Student: The target is a replication protein from Bacilli, with this sequence: MTINPTLAVKIGLNEAIVLQQIHYWLKKKLHIIEGRSWVYNTYKEWNQQFPLWSESTIKRVFKTLENLGYVISGNFNKSKLDQTKWYTIDYEKLRELEDGESAFTQITAVLVE

The starting design is a 63-residue minibinder: QKKSSSKKAEDAEEIKKAFYSMLKDPDKTKKVFKEVEKKGFSKDELLEIYEEAAKKYFKELLQ

Predicted starting complex, target first:
């Protein structure tokens, strides 16, 4: 199990899709910084993963996930010319969304898997 | 413009299955869209199919 349909309704379908996809890439552990896995993709590379969405839609969904606290952005770029954001998931925040043994607890367990 | 009835309905279902598979395995995304663009669907039609595939995907994750 990964993302609960209840979560998709609460945060939005597009937001659930993006959260699931970030989680997929984080599991590959391609970029580890101080023990935390990060995803490093340009907006162009994100657009290639969501070709039916406009750039503004992609930016809005990422911003919504950041504002909710589920996605954390960073900048570990070596060059000032590279303005690509780095992303990770706050899995502790995901666990705290619901009390006890909620659907979010199941989602968090699957996402960390 | 949407013209075909039976053939287009078959292609739409094939696209939905492809989008569902892509949601399970994001590595397939480039290949899926390369094949999907050959089918002659509008962006709005593809968005509708994508959303239906995503709803199905999340619904089934709870089972």
């Amino acid at each position: 199990m990964t993302i609960n349909p209840t979560l998709a309704v609460k945060i939005g379908l597009n937001e659930a899709i993006v959260l699931q996809q970030i989680h997929y890439w984080l599991k590959k552990k391609l970029h580890i910084i101080e023990g935390r896995s990060w995803v490093y993709n340009t907006y162009k590379e994100w657009n290639q993963q969501f070709p039916l969405w406009s750039e503004s839609t992609i930016k809005r969904v990422f911003k919504t996930l950041e504002n909710l606290g589920y996605v954390i952005s960073g900048n570990f770029n070596k060059s000032k010319l590279d303005q690509t954001k780095w992303y990770t998931i706050d899995y502790e925040k995901l666990r705290e969304l619901e009390d006890g043994e909620s659907a979010f607890t199941q989602i968090t367990a699957v996402l960390v898997e | 413009q949407k013209k075909s009835s039976s053939k287009k309905a078959e292609d739409a279902e094939e696209i939905k299955k492809a989008f569902y598979s892509m949601l399970k395995d994001p590595d397939k995304t480039k290949k899926v869209f390369k094949e999907v663009e050959k089918k002659g669907f509008s962006k709005d039609e593809l968005l509708e199919i994508y959303e239906e595939a995503a709803k199905k995907y999340f619904k089934e994750l709870l089972q």

Where does it sit?

Tutor: On a hydrophobic patch formed by the target's helical Leu13 and Ile17 and its loop residues Pro51, Leu52 and Trp53, together with the more polar Gln20, Tyr24 and Lys28. All structures and binding effects here are a prediction model's plausible guesses, not measurements.

Student: Call the best design so far the incumbent. Is the candidate with p.Asp27Asn, p.Tyr50Phe and p.Tyr57Ile a poorer binder than the starting incumbent?

Tutor: Yes, it is predicted to be far poorer. Binder Asp27, in helix 2, hydrogen-bonds to target Tyr24 and forms a salt bridge with Lys28. In helix 3, binder Tyr50 rests on target Ile17, Leu52 and Trp53, and binder Tyr57 hydrogen-bonds to target Gln20. The mutations remove a charge, two hydroxyls and a ring, but no reliable pose emerges to show which loss matters.

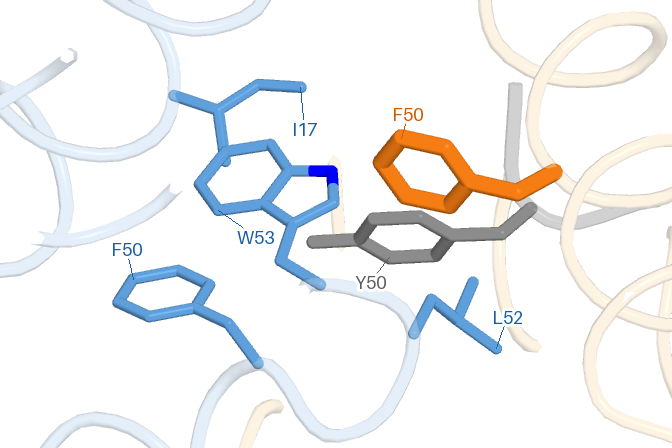
Binder p.Tyr50Phe near target Ile17, Leu52 and Trp53, with the old side chain gray, the new one orange and target residues blue. Only one of the repeated predictions is pictured each time, with dashes for its possible hydrogen bonds; some don't hold up in repeat predictions, and the text doesn't count them.

Student: If p.Pro26Leu, p.Leu46Tyr and p.Lys59Gln were made, would binding suffer?

Tutor: Yes, predicted binding would suffer badly, leaving the placement uncertain. Binder Pro26 nestles against target Gln21 and Tyr24, and binder Leu46 against target Leu52, while binder Lys59 has no lasting partner. Proline's rigidity may be missed, or tyrosine may crowd the target's loop.

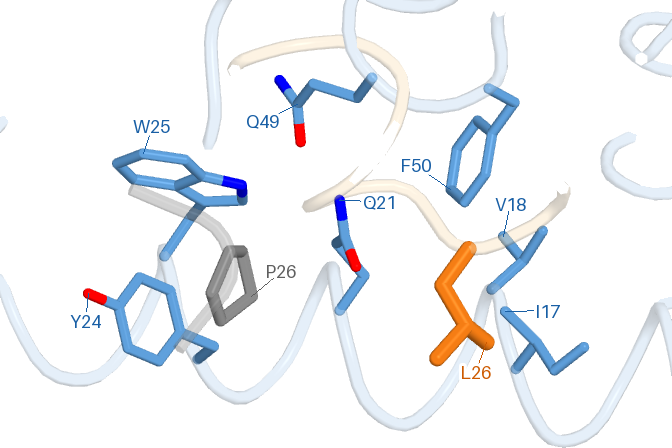
Binder p.Pro26Leu, overlaid on the incumbent's pose, near target Gln21, Tyr24 and Trp25.

Student: Do p.Pro26Leu and p.Asp27Trp cost us anything in binding?

Tutor: Yes, much of the predicted binding is lost. Both original binder residues touch target Tyr24, and tryptophan cannot replace aspartate's charge pairing with target Lys28. Two larger side chains may also fit poorly, though there is no trustworthy pose to check.

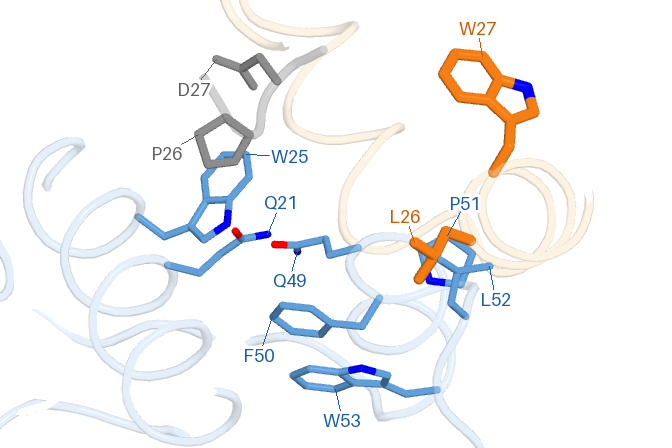
Binder p.Asp27Trp and p.Pro26Leu, overlaid on the incumbent's pose, near target Gln21, Trp25 and Gln49.

Student: Is the candidate with p.Lys43Tyr, p.Lys55Arg and p.Leu61Phe likely to gain or lose affinity?

Tutor: It is expected to lose a great deal, and its docking is unresolved. Binder Lys43 and Lys55 lean on target Leu52 and Leu13 respectively, presumably through their hydrocarbon stems, while binder Leu61 makes no consistent contact. Extra bulk along helix 3 could be responsible.

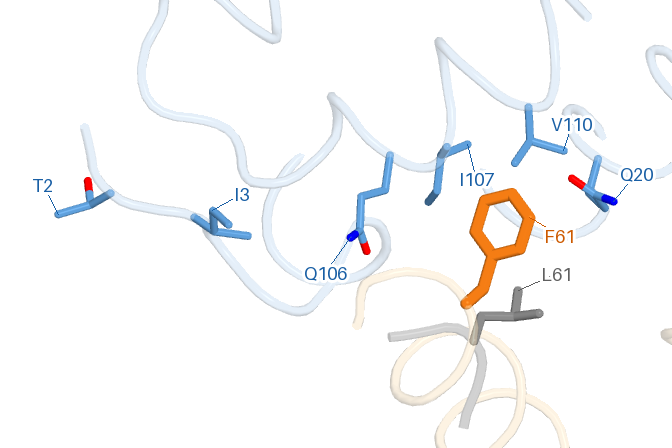
Binder p.Leu61Phe near target Thr2, Ile3 and Gln106.

Student: Now p.Asp27Glu with p.Leu62Ala: keep or toss, binding-wise?

Tutor: Keep; predicted binding improves, and this becomes the incumbent. Binder Glu27 retains the hydrogen bond to target Tyr24 and the salt bridge to Lys28, and, being one carbon longer, also reaches target Trp25. Binder Leu62 only grazes target Gln106, whereas Ala62 settles against target Pro5. Either new contact could explain the gain.

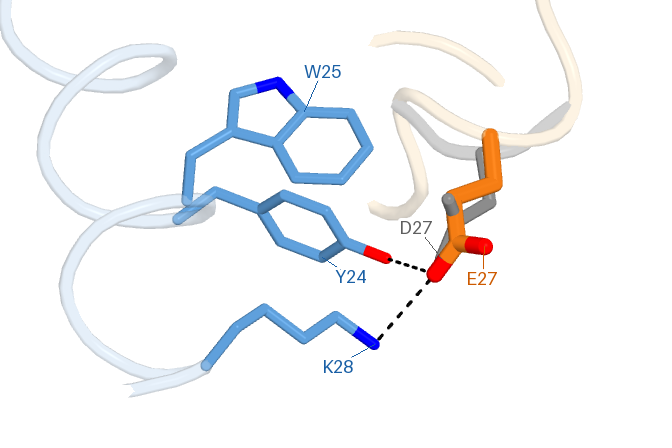
Binder p.Asp27Glu near target Tyr24, Trp25 and Lys28.

Student: Do p.Glu27Arg, p.Thr29Asn and p.Ala62Gly make a poorer binder than this incumbent?

Tutor: Yes, a far poorer one in the prediction. Binder Arg27 still hydrogen-bonds to target Tyr24 but loses Trp25 and Lys28, whose charge may repel it. Binder Asn29 trades packing against target Gln49 and Pro51 for hydrogen bonds to Gln49, and binder Gly62 gives up target Pro5. Elsewhere, binder Leu23 gains target Ile17, but binder Tyr50 loses target Trp53. The new contacts apparently fail to compensate.

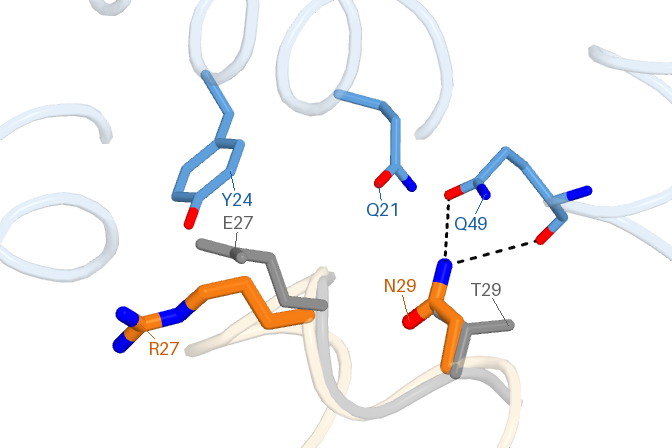
Binder p.Glu27Arg and p.Thr29Asn near target Gln21, Tyr24 and Gln49, with the incumbent overlaid on the new pose.

Student: Would binding suffer with p.Glu27Ser, p.Tyr57Leu and p.Phe58Leu?

Tutor: Yes, modelled binding would suffer severely, with no dependable arrangement. The incumbent's Phe58 lies among target Pro5, Ala8, Leu13, Ala16, Ile17 and Gln20, a pocket that leucine may underfill. Binder Ser27 also lacks the charge for target Lys28, and the side chain of binder Leu57 cannot hydrogen-bond to target Gln20.

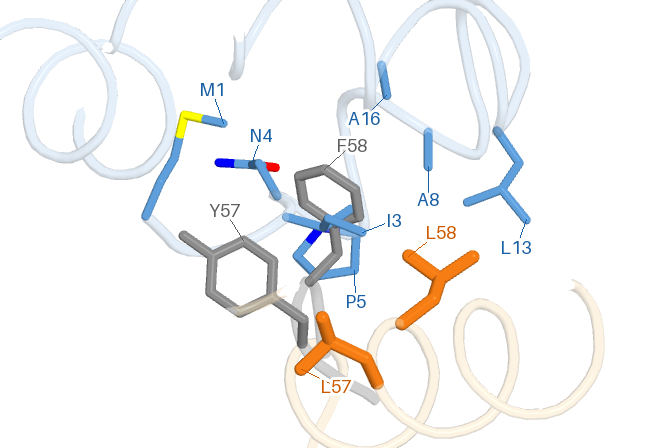
Binder p.Phe58Leu and p.Tyr57Leu near target Pro5, Ala8, Leu13 and Ala16.

Student: Is there a binding cost to p.Leu46Ala, p.Ala54Leu and p.Phe58Leu?

Tutor: Yes, a heavy predicted cost. Binder Ala54 sits against target Leu13 and Ile17, where leucine may not fit, while shrinking binder Leu46 and Phe58 could leave gaps at target Leu52 and in the pocket. The pose is too uncertain to separate these explanations.

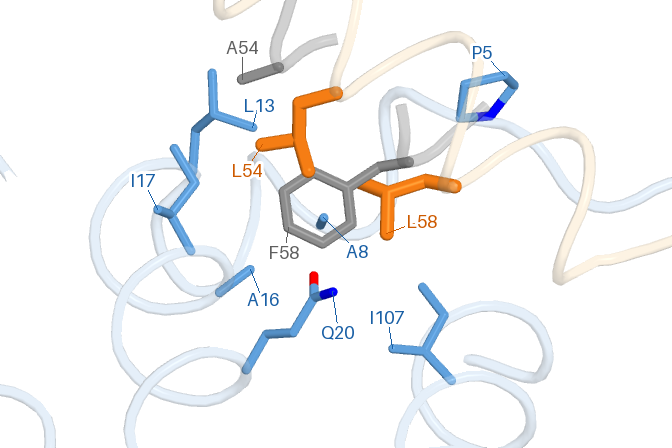
Binder p.Phe58Leu and p.Ala54Leu near target Leu13, Ala16 and Ile17.

Student: Assess whether p.Tyr50Val with p.Tyr57Gln is likely to gain or lose affinity.

Tutor: A large loss is predicted, without a settled pose. Valine is probably too short to span target Ile17, Leu52 and Trp53 as binder Tyr50 does, and it suits helices poorly. Glutamine can hydrogen-bond but has no ring to lay against target Gln20.

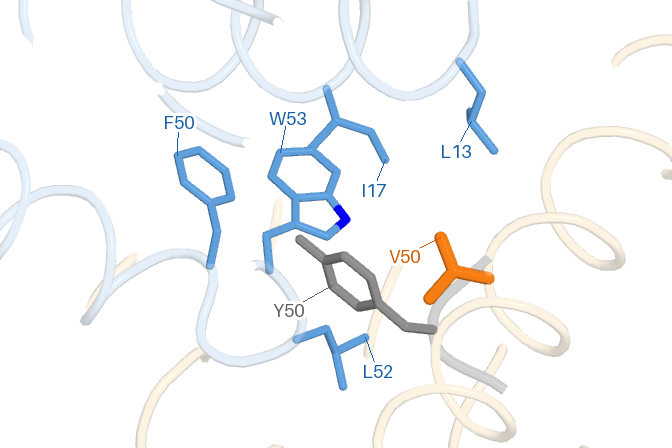
Binder p.Tyr50Val near target Ile17, Leu52 and Trp53.

Student: Keep or toss p.Leu47Val, p.Tyr50Asn and p.Ala62Glu?

Tutor: Toss; computed binding worsens sharply, and the binder cannot be placed with confidence. Binder Leu47 and Tyr50 both cover target Leu52, so smaller replacements probably expose it. Glutamate also puts a charge where binder Ala62 meets the target's nonpolar Pro5.

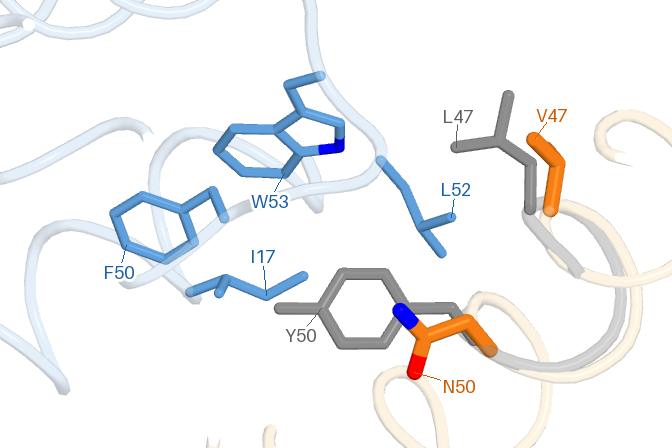
Binder p.Tyr50Asn and p.Leu47Val, overlaid on the incumbent's pose, near target Ile17, Leu52 and Trp53.

Student: Is the candidate with p.Lys7Gln, p.Asp25Gln and p.Tyr57Phe a poorer binder?

Tutor: No, it is predicted to be about equivalent, so the incumbent stays. Binder position 7 has no regular target contact either way. Binder Gln25 loses aspartate's hydrogen bond to target Tyr24, and binder Phe57 still lies against target Gln20 without bonding to it. Even the salt bridge from binder Glu27 to target Lys28 disappears, suggesting that these polar links are dispensable in this combination.

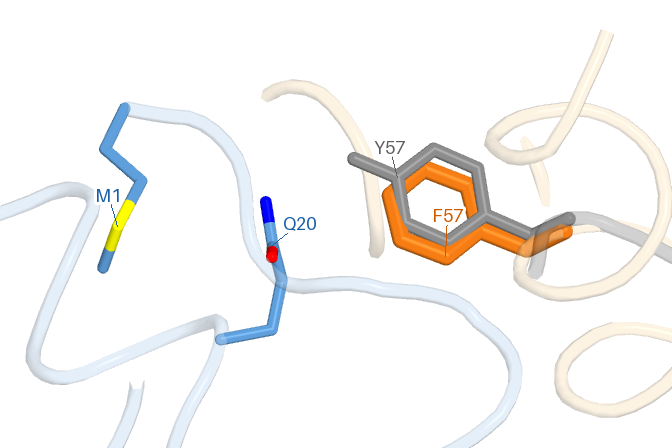
Binder p.Tyr57Phe near target Met1 and Gln20.

Student: If p.Glu27Phe and p.Lys55Phe were made, would binding suffer?

Tutor: Yes, it is expected to suffer greatly, and no clear docking results. A phenyl ring cannot reproduce binder Glu27's polar links to target Tyr24 and Lys28, and may be too wide where binder Lys55 meets target Leu13. Added hydrophobicity alone seems insufficient.

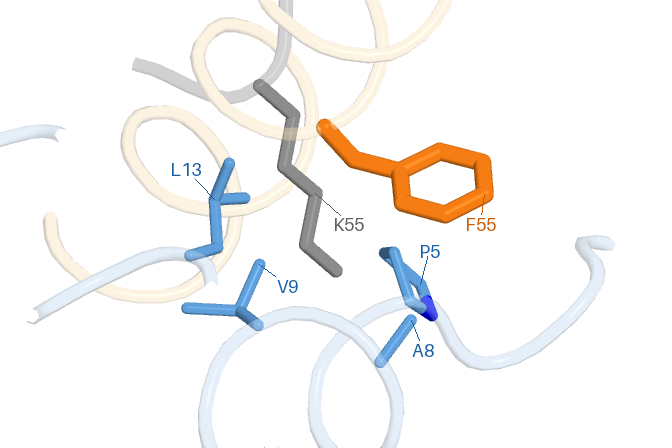
Binder p.Lys55Phe near target Ala8, Val9 and Leu13.

Student: Do p.Phe58Asp and p.Ala62Met cost us anything?

Tutor: Yes, predicted binding drops steeply, and the pose becomes unreliable. Replacing binder Phe58 with aspartate would bury a charge beside target Leu13 and Ile17, which is usually costly because it must shed its water. Methionine may also crowd target Pro5.

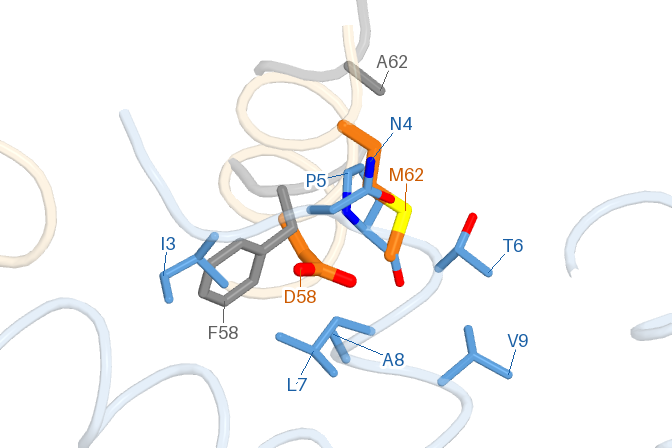
Binder p.Phe58Asp and p.Ala62Met, overlaid on the incumbent's pose, near target Pro5 and Ala8.

Student: Are p.Tyr50Arg, p.Glu51Asp and p.Lys55Glu likely to raise or lower affinity?

Tutor: They are predicted to lower it greatly. Binder Arg50 keeps target Ile17 and hydrogen-bonds to Asn14, but leaves Leu52 and Trp53. Binder Asp51 still touches target Leu13, while binder Glu55 lets go. The pose shifts, costing binder Phe19 its contact with target Leu52, binder Asp25 its bond to target Tyr24, and binder Glu27 its contact with target Trp25. The new hydrogen bond seems a poor exchange.

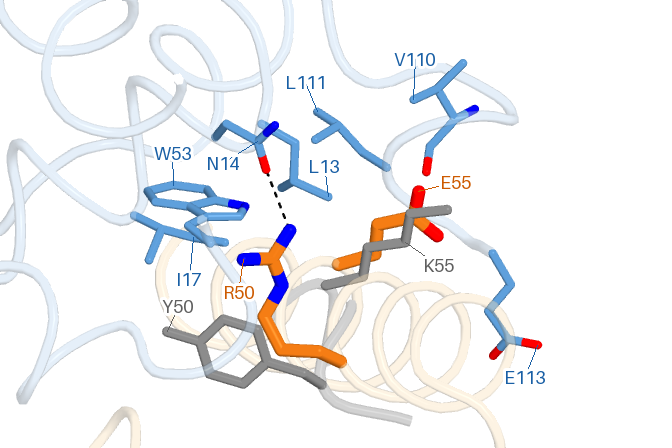
Binder p.Tyr50Arg and p.Lys55Glu near target Leu13, Asn14, Ile17 and Trp53.

Student: And p.Leu23Asn, p.Pro26Lys and p.Lys43Gln: keep or toss?

Tutor: Toss; modelled binding is far worse, with no convincing placement. In the incumbent, Leu23 brushes target Ile17, binder Pro26 fits against target Gln21 and Tyr24, and binder Lys43 flanks target Leu52. Every candidate replacing that proline fares badly, hinting that its compact ring matters, although none changes it alone.

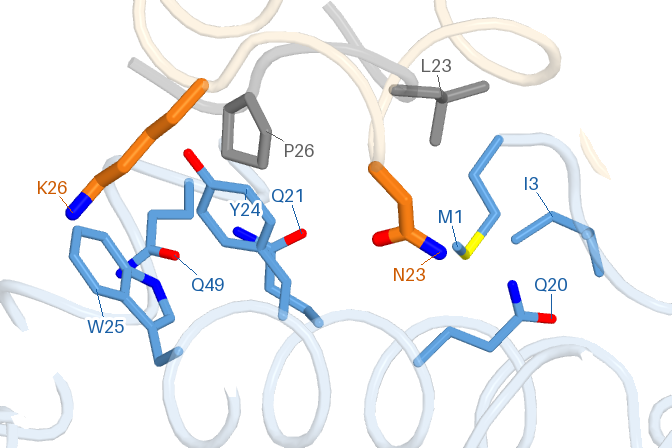
Binder p.Pro26Lys and p.Leu23Asn near target Gln20, Gln21 and Tyr24.

Student: Is the candidate with p.Phe33Met, p.Tyr57Phe and p.Lys59Arg a poorer binder?

Tutor: No, it is predicted to be better, and becomes the incumbent. Binder Met33 covers target Pro51 and Leu52, as phenylalanine does. Binder Phe57 stays against target Gln20 without the hydrogen bond, and binder Arg59 loses lysine's faint touch on target Pro5. These contacts don't explain the gain. Flexible methionine might follow the loop more closely, but no mutation can be credited alone.

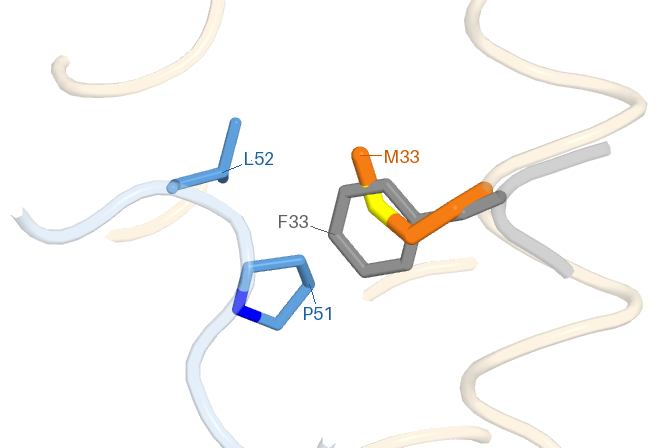
Binder p.Phe33Met near target Pro51 and Leu52.

Student: Would binding suffer with p.Met33Ser, p.Lys43Ala and p.Arg59Met?

Tutor: Yes, predicted binding would fall a long way, leaving the pose in doubt. Binder Met33 and Lys43 both help enclose target Leu52, and shortening them probably opens that enclosure. Binder Arg59 has no persistent contact to lose.

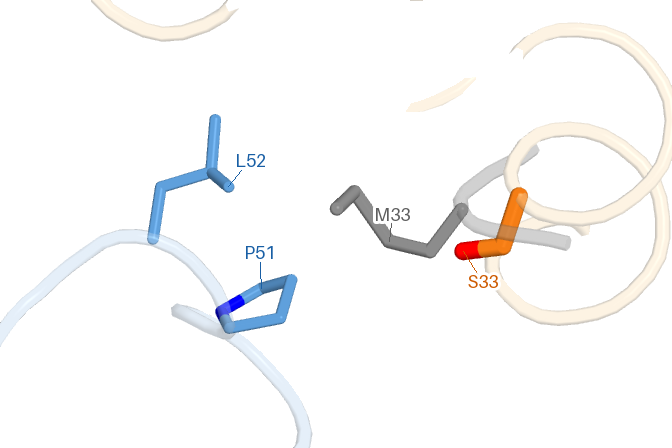
Binder p.Met33Ser near target Pro51 and Leu52.

Student: Do p.Glu51Asn and p.Lys55Ile cost us any binding?

Tutor: No cost; predicted binding roughly holds, and the incumbent stays. Both binder positions lie against target Leu13 before and after, suggesting that this contact does not need their pair of charges.

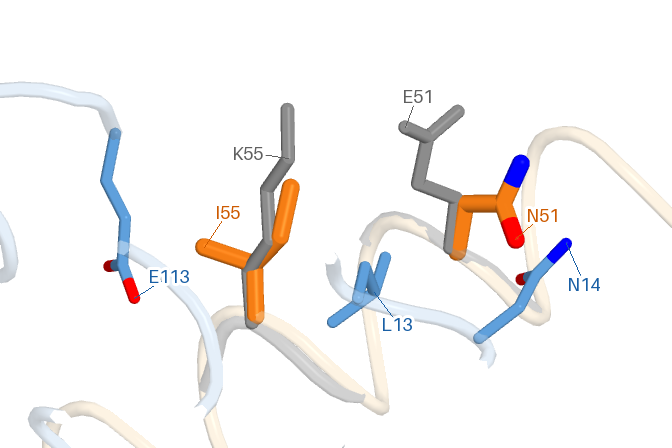
Binder p.Lys55Ile and p.Glu51Asn near target Leu13, Asn14 and Glu113.

Student: Which design is best overall?

Tutor: The one carrying p.Asp27Glu, p.Phe33Met, p.Tyr57Phe, p.Lys59Arg and p.Leu62Ala. It is predicted to bind far better than the start, with a confidently modelled interface. Its sequence is: QKKSSSKKAEDAEEIKKAFYSMLKDPEKTKKVMKEVEKKGFSKDELLEIYEEAAKKFFRELAQ

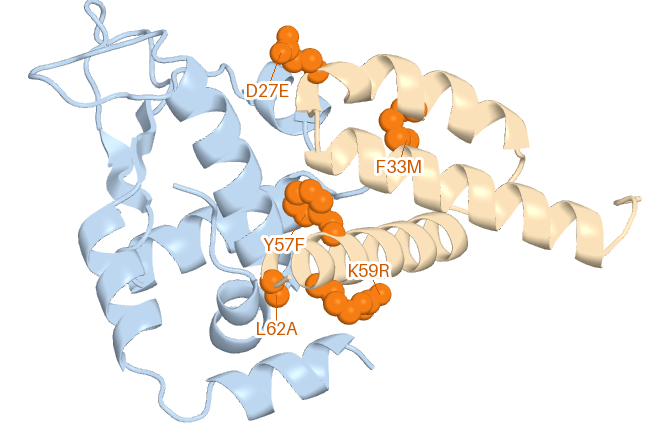
The final complex, with the target pale blue, the binder pale orange and side chains that differ from the start as orange spheres.

Student: So what does this target want from a binder?

Tutor: The predictions favor hydrophobic cover for target Leu52, supplied by binder Phe19, Met33, Leu46, Leu47, Tyr50 and probably the stem of Lys43. Against target Leu13 and Ile17, they favor the binder's small Ala54 and aromatic Phe58. Binder position 57 seems to want a ring against target Gln20, with the hydroxyl optional. Binder Pro26 and Glu27 suit the target's Tyr24, Trp25 and Lys28 region, and binder Ala62 suits target Pro5, while binder positions 51 and 55 allow some variation.

The predictions argue against shrinking the side chains around target Leu52, replacing the rings at binder positions 50 and 58 with smaller or charged groups, and putting bulky or positive residues at binder positions 26 and 27. Since every candidate combines mutations, each of these preferences remains an inference.